User: I have a nanobody designed against the Ada DNA repair metal-binding domain-containing protein from Thermodesulfobacteriota. How does it sit on the target?

Target sequence: MQPRRNYPTRYLGDANPNRKRHVHDLANEKPSCAIHAIEWAHNAVTFGTKEEAYAAGYTPCVFCMPYERGAD

Starting nanobody: QVQLVESGGGLVQAGGSLRLSCAASGFTDSIYSTGWYRQAPGKEREFVAAITSRGGRTYYADSVKGRFTISRDNAKNTVYLQMNSLKPEDTAVYYCAVLDEGGSGYSNYYKYWGQGTQVTVSS

A model of the two together, with the target as the first chain:
């Protein structure tokens, strides 16, 4: 039973203060996104749109959001 | 001591325009970004637009692109949302929110929020 992601939004940010803050597209999640590690560290924050995440200083994950290169 | 005061809401017919203002005061840290959110009855609060203090980068929800313009007057520490071509779907309470640089990018926790200003668009 891998995760039924219960987030109300499509986008999930990693609010880790010690490394670059990426935003992930949960509709295109890849194993390399390591979402469970974000959850385990209690760093998960949610965004309704990718633009909201960019406005908060998050950058697109290269694995699940490759189409957003250079968008931040 | 930190205050965000929205103004400019009101009733307007579809196709009309409004300009919202968000005046910020009392911040001890630099502001990273100022954003507008809206919430219609029975719906979740949703992102509308934001502008960063450095570089003035703007971001918009898809539903408002081309119709809304966010801007900043640094001298007045005020952010504006120019809303053109308004639709009944834009009816909501509009909230200003600030992420300061001390907040470290916790967007779900925009630390400072205004009280909201009602925008009603009649058909």
């Amino acid at each position: 039973m891998q995760p039924r992601r219960n987030y109300p939004t499509r986008y999930l940010g990693d609010a880790n203060p010690n490394r670059k803050r990426h935003v992930h597209d949960l509709a295109n999640e890849k194993p390399s996104c390591a979402i469970h590690a974000i959850e385990w560290a209690h760093n998960a924050v949610t965004f309704g749109t990718k633009e909201e995440a960019y406005a908060a200083g998050y950058t697109p994950c290269v694995f699940c959001m490759p189409y957003e290169r250079g968008a931040d | 001591q930190v205050q965000l005061v929205e103004s400019g809401g009101g009733l307007v017919q579809a196709g009309g325009s409004l300009r919202l203002s968000c005046a910020a005061s009392g911040f001890t840290d630099s502001i990273y970004s100022t954003g507008w959110y809206r919430q219609a009855p029975g719906k979740e609060r949703e992102f509308v637009a934001a502008i960063t203090s450095r570089g003035g980068r703007t971001y918009y929800a898809d539903s408002v692109k081309g119709r809304f313009t966010i801007s900043r007057d640094n001298a007045k520490n005020t952010v504006y949302l120019q809303m053109n071509s308004l639709k009944p779907e834009d009816t909501a309470v509009y909230y200003c929110a600030v992420l300061d640089e001390g907040g470290s990018g916790y967007s779900n926790y925009y630390k400072y929020w205004g009280q909201g200003t009602q925008v009603t668009v009649s058909s």

Model: It is modelled against a target helix and nearby loops. With each chain numbered sequentially, the nanobody's framework residues Y37 and F47 and CDR2 residue Y59 cover target E51, E52, Y54 and A55. Framework K65 forms a salt bridge with target E51, which also lies near the binder's like-charged D62.

Binder Y32 and L99 rest on target A56, with Y32 also reaching G57. Binder S33, R57 and N108 hydrogen-bond to the target backbone at A55, D72 and T46 respectively, and the backbone of binder G105 bonds to target Y58. All structures and binding outcomes here are predictions, unsupported by affinity measurements.

User: What does Y32W do in CDR1?

Model: It is predicted to bind far worse. Tyrosine lies against target A56 and G57, where the helix ends, but the mutant has no reliable placement. The larger indole may not fit there.

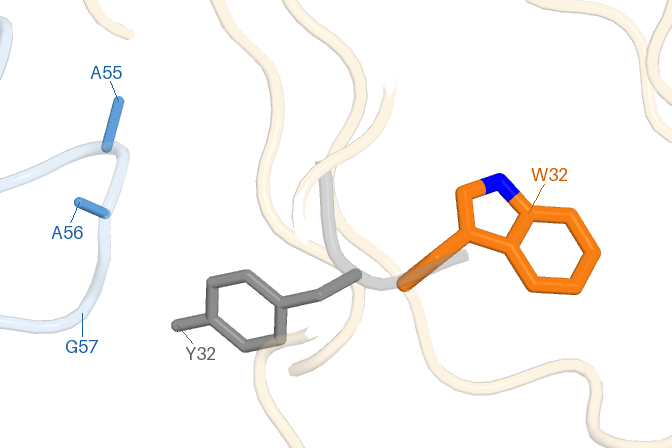
Y32W beside target A55, A56 and G57, with the old side chain gray, the new one orange and target residues blue. In every panel, a dashed line is a polar contact in that particular model; the text counts only contacts that most of the models share.

User: What about T52H+S107A, in CDR2 and CDR3?

Model: The calculation favors this pair, and it becomes the parent, the design that further mutations build on. Neither old residue has a steady contact. H52 now lies on target A55 and hydrogen-bonds to its backbone, while A107 grazes target R21. Binder R57 also gains bonds to the backbone of target G70 and A71 and packs against D72. Histidine's longer reach plausibly helps, though neither mutation is tested alone.

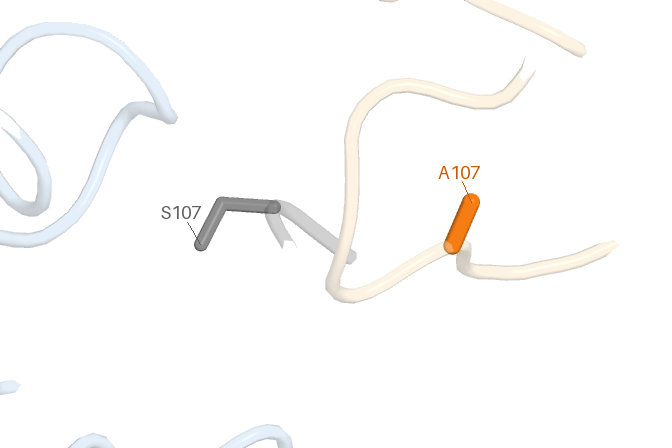
S107A, with the old binder laid onto the new pose and no target residue close enough to draw.

User: And R57W+Y59L, both in CDR2?

Model: This mutant is strongly disfavored by the calculation. In the parent, R57 holds the target's tail from G70 to D72, and Y59 lies across target Y54, A55 and D72. Without that charge and that tyrosine ring, no dependable complex emerges.

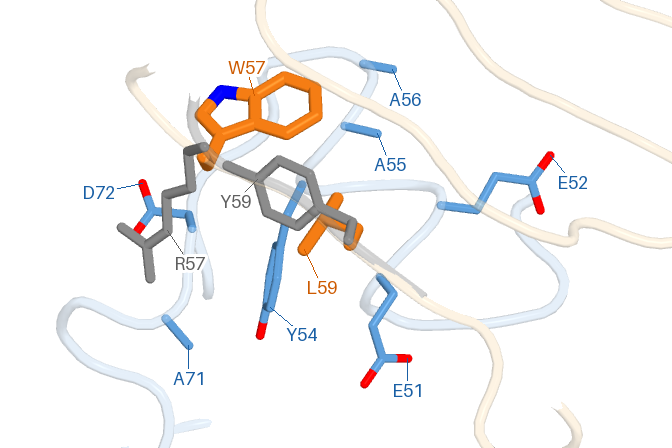
R57W+Y59L laid onto the parent's pose, near target Y54, A55, A71 and D72.

User: How does Y32I+Y59N fare?

Model: Much worse binding is predicted. The tyrosines meet target G57 and the Y54, A55 and D72 patch respectively, and the mutant cannot be placed with confidence. Smaller side chains may leave those surfaces uncovered.

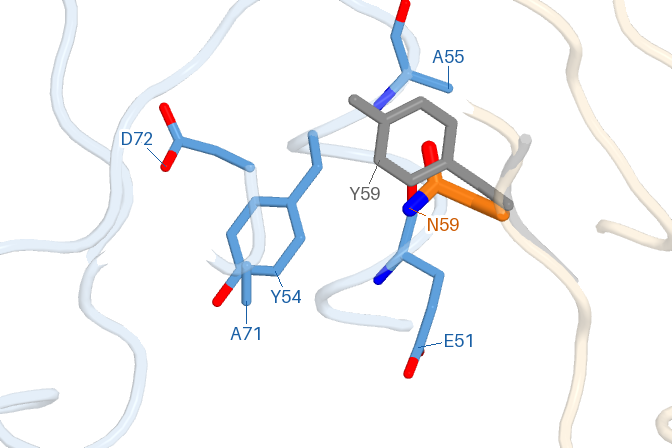
Y59N on the parent's pose, with target Y54, A55 and D72.

User: What happens with S33L+L99E, in CDR1 and CDR3?

Model: It is predicted to be highly deleterious, with no settled binding mode. Leucine lacks the hydroxyl with which S33 can bond to the backbone of target A55, and glutamate puts a charge where L99 meets nonpolar target A56. Either could be responsible.

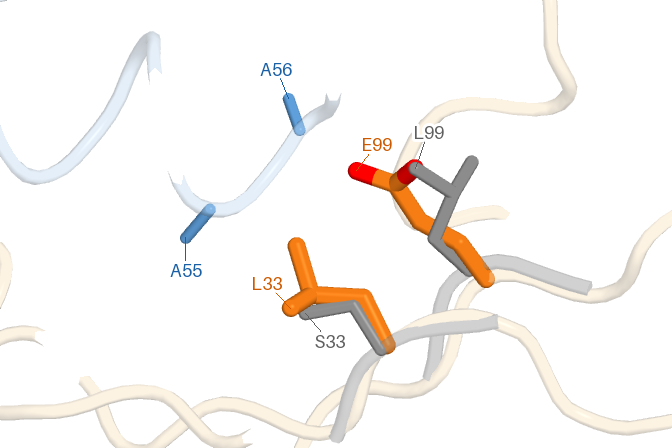
S33L+L99E on the parent's pose, beside target A55 and A56.

User: What about H52T+N108S?

Model: The calculation strongly disfavors it. The parent's H52 bonds to target A55, and its CDR3 residue N108 leans on target V45. The shorter pair yields no convincing pose. Since the starting design docks with T52, that reversion may not be the whole explanation.

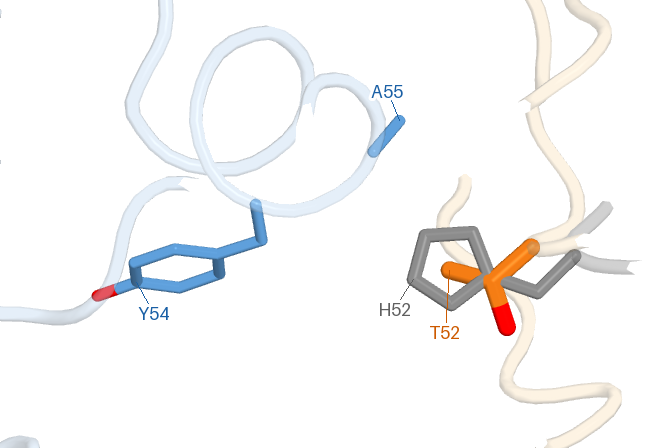
H52T next to target Y54 and A55.

User: And A50V+A107R, in CDR2 and CDR3?

Model: This mutant is predicted to bind far worse. The alanines only brush target A55 and R21 respectively, yet enlarging them leaves the docking uncertain. Crowding, or repulsion between the new arginine and target R21, could explain it.

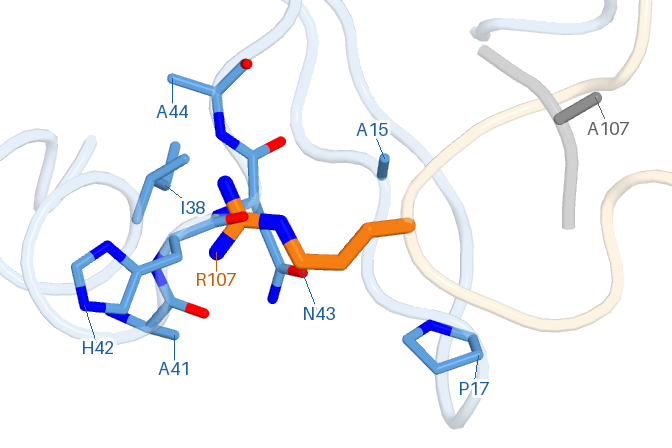
A107R on the parent's pose, near target A15, P17, H42 and N43.

User: What does R57V do alone?

Model: It is predicted to be severely deleterious. Arginine bonds to the backbone of target G70, A71 and D72, whereas the valine mutant finds no reliable pose. A short, nonpolar side chain presumably cannot hold that tail.

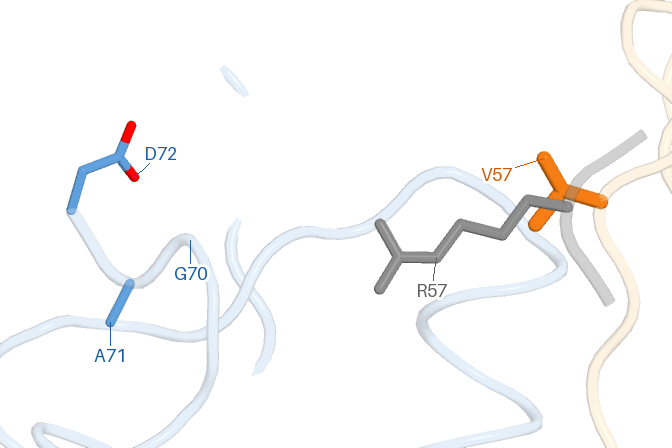
R57V beside target G70, A71 and D72.

User: How about R57H+L99W?

Model: Predicted binding is much worse, and the placement is unresolved. Histidine may fall short of the target tail that R57 reaches, while tryptophan may crowd target A56, where L99 fits.

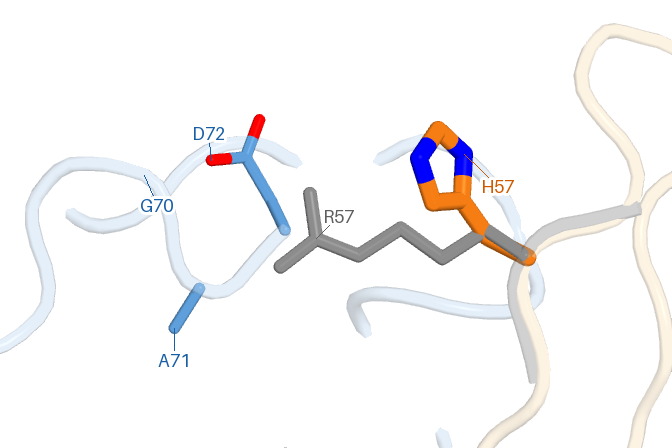
R57H on the parent's pose, with target G70, A71 and D72.

User: What does Y59M give?

Model: It is heavily disfavored by the calculation. Tyrosine's packing with target Y54, A55 and D72 gives way to no clear arrangement. Flexible methionine seems a poor substitute for a flat ring.

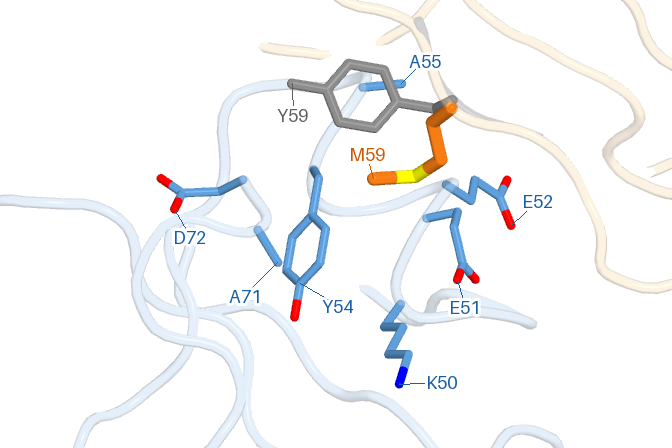
Y59M on the parent's pose, facing target Y54, A55 and D72.

User: And Y59L by itself?

Model: It too is predicted to bind far worse, with no trustworthy pose on that patch. Hydrophobicity alone appears insufficient, and this mutation could account for the R57W+Y59L result.

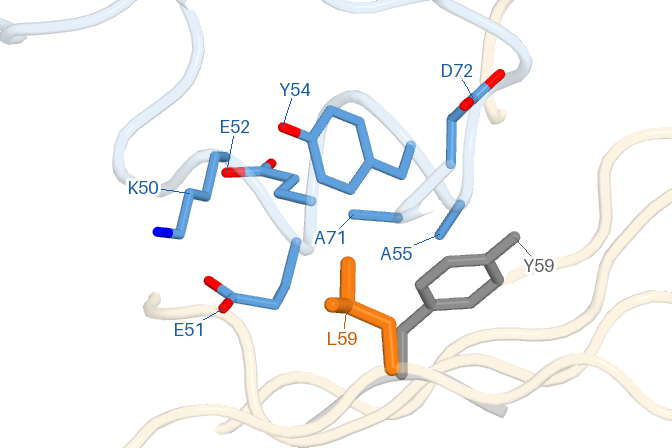
Y59L on the parent's pose, near target Y54, A55 and D72.

User: What about R57K?

Model: It is predicted to bind better and joins T52H+S107A in the new parent. Lysine keeps the bonds to the backbone of target A71 and D72 and the packing against D72, but drops the G70 bond. In CDR3, N108 gains contact with target A15 and a backbone hydrogen bond to target Y58, while Y109 settles against target F47. A long, positive side chain still suits the acidic tail, and the benefit may come from these shifts elsewhere.

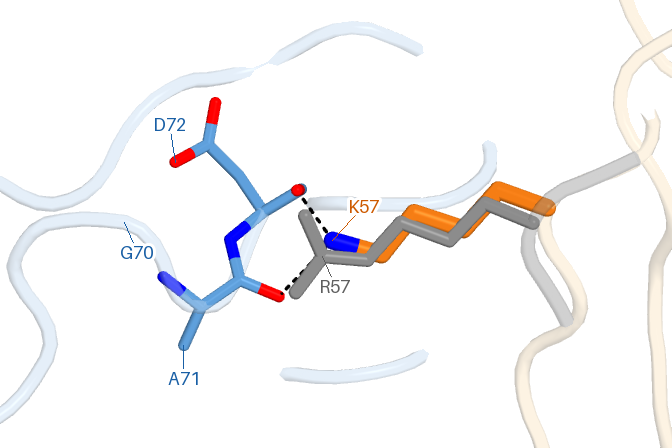
R57K with target G70, A71 and D72.

User: How does Y59E do on this parent?

Model: The calculation disfavors it sharply, and no stable placement is found. Glutamate removes the ring lying on target Y54, A55 and D72, and may be repelled by target E51 and D72.

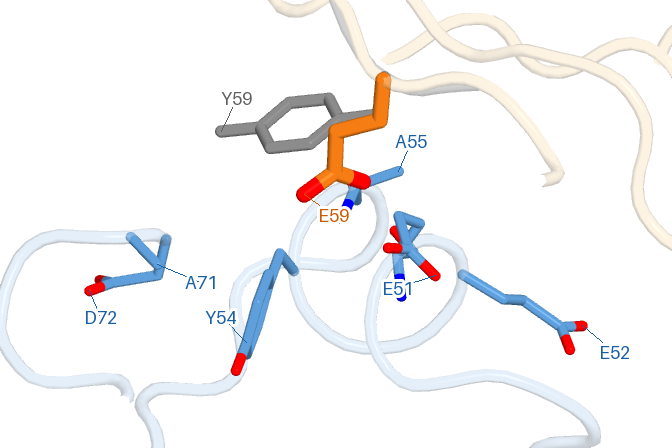
Y59E on the parent's pose, among target E51, Y54, A55 and D72.

User: And K57S+L99Y?

Model: The pair is predicted to be very deleterious. Serine is probably too short to replace lysine's bonds to target A71 and D72, and tyrosine may be too bulky for leucine's place on target A56. The mutant has no credible pose to distinguish these effects.

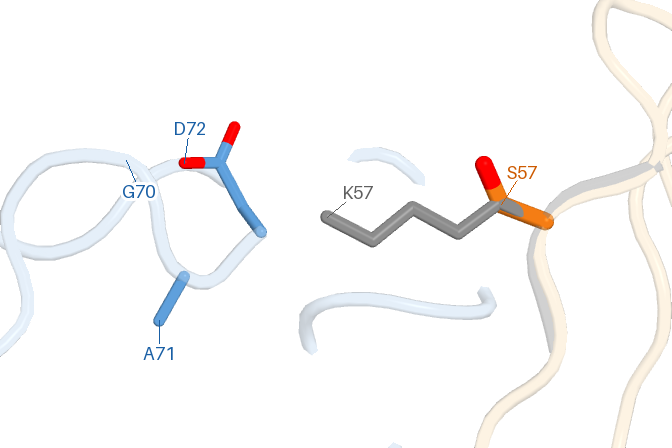
K57S on the parent's pose, beside target G70, A71 and D72.

User: What about Y32S+L99Y?

Model: Far weaker binding is predicted, again without a defined pose. The ring on target G57 goes, and a ring replaces leucine at target A56. Both mutants carrying L99Y fare poorly, but neither isolates it.

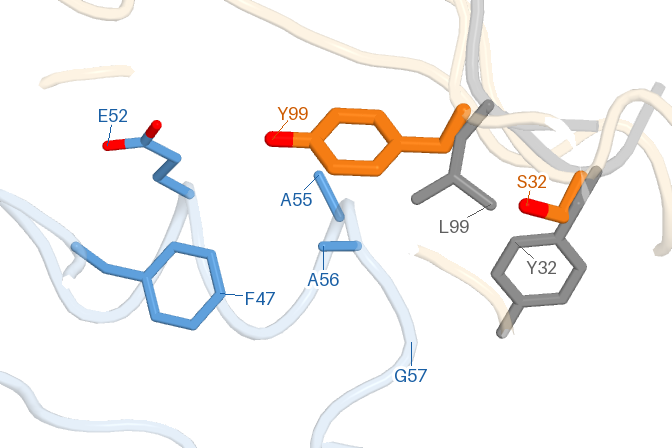
Y32S+L99Y near target F47, E52, A56 and G57.

User: What does K57R+N108E do?

Model: It is predicted to bind much worse, although it still docks. R57 bonds to the target backbone from G70 to D72, but E108 keeps none of asparagine's contacts with target A15, V45 and Y58. Binder A107 also loses the backbone bond it makes to target R21 in the parent. The earlier parent with R57 trails by less, so the new charge at binder position 108 is the likelier main cause.

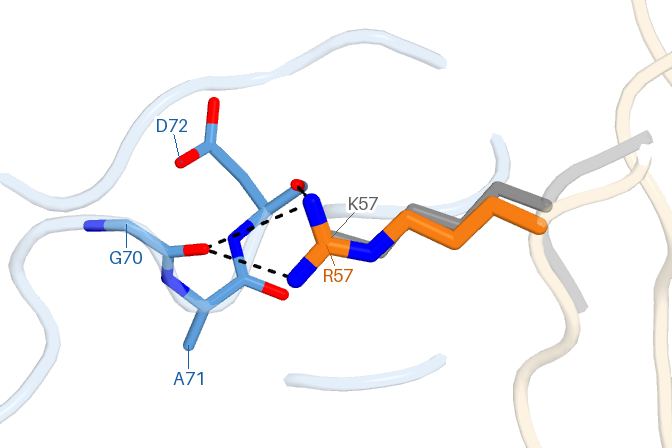
K57R alongside target G70, A71 and D72.

User: And A50R+Y110R, in CDR2 and CDR3?

Model: This mutant is strongly disfavored by the calculation. Binder A50 skims target A55, and Y110 hydrogen-bonds to that residue's backbone. With the arginines, the pose is indeterminate, perhaps because long, charged side chains cannot fit around the helix.

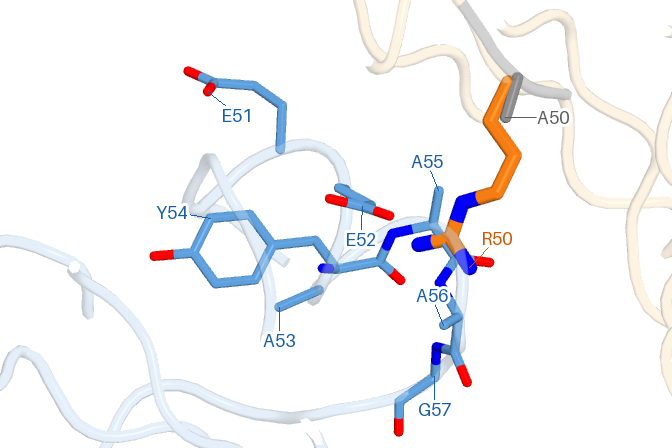
A50R on the parent's pose, against target E51 through G57.

User: What happens with Y110I?

Model: It is predicted to be highly deleterious, leaving no dependable pose. Isoleucine has neither tyrosine's reach nor its hydroxyl, so losing the bond to the backbone of target A55 is a plausible cause.

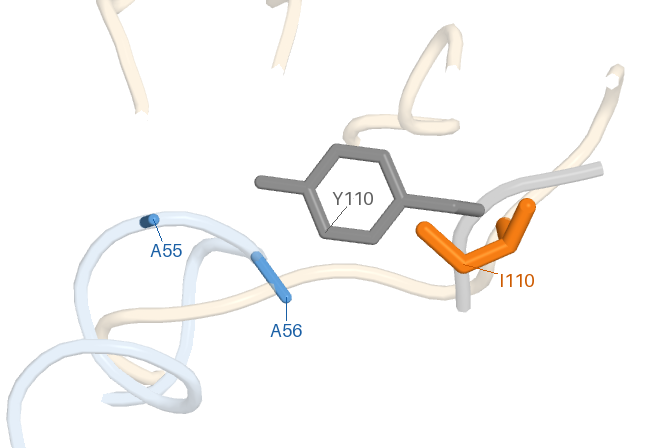
Y110I on the parent's pose, near target A55 and A56.

User: How about A107V+Y110P?

Model: Binding is predicted to be far worse, and the complex is poorly defined. Branched valine may disturb A107's backbone bond to target R21. Proline removes the tyrosine that bonds to target A55 and could reshape CDR3.

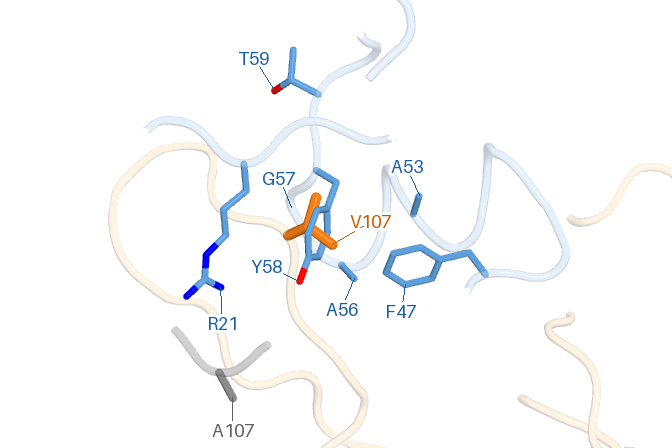
A107V on the parent's pose, with target R21, G57 and Y58.

User: Which design comes out best overall?

Model: The one carrying T52H+R57K+S107A. It is predicted to bind far better than the start, though its modelled interface is only moderately confident.

Final nanobody: QVQLVESGGGLVQAGGSLRLSCAASGFTDSIYSTGWYRQAPGKEREFVAAIHSRGGKTYYADSVKGRFTISRDNAKNTVYLQMNSLKPEDTAVYYCAVLDEGGSGYANYYKYWGQGTQVTVSS

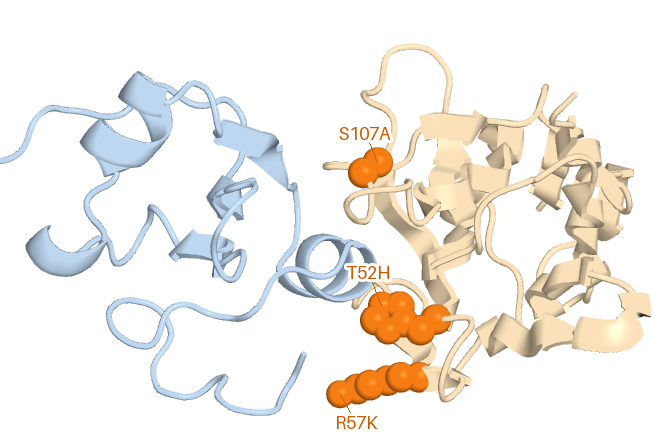
The whole final complex, with the target pale blue, the binder pale orange and side chains that differ from the start as orange spheres.

User: So what does this target want from a binder?

Model: The predictions favor a close fit around the end of the target helix. Binder S33, H52 and Y110 hydrogen-bond to the backbone of target A55, while Y32, Y59 and L99 pack around that region. Single mutations support keeping tyrosine at binder positions 32, 59 and 110. Binder Y37, F47, K65 and Y109 engage target E51 or E52, and Y106 meets target R21 and G57, though these positions are untested.

For the target's tail, the predictions favor a long, positive hydrogen-bond donor at binder position 57, with lysine ahead of arginine and valine far behind. With less certainty, because the evidence comes from paired mutations, they favor small binder residues at 50 and 107 and neutral asparagine at 108. They argue against bulk or charge at 50, 99 and 107, and against glutamate at 59 or 108.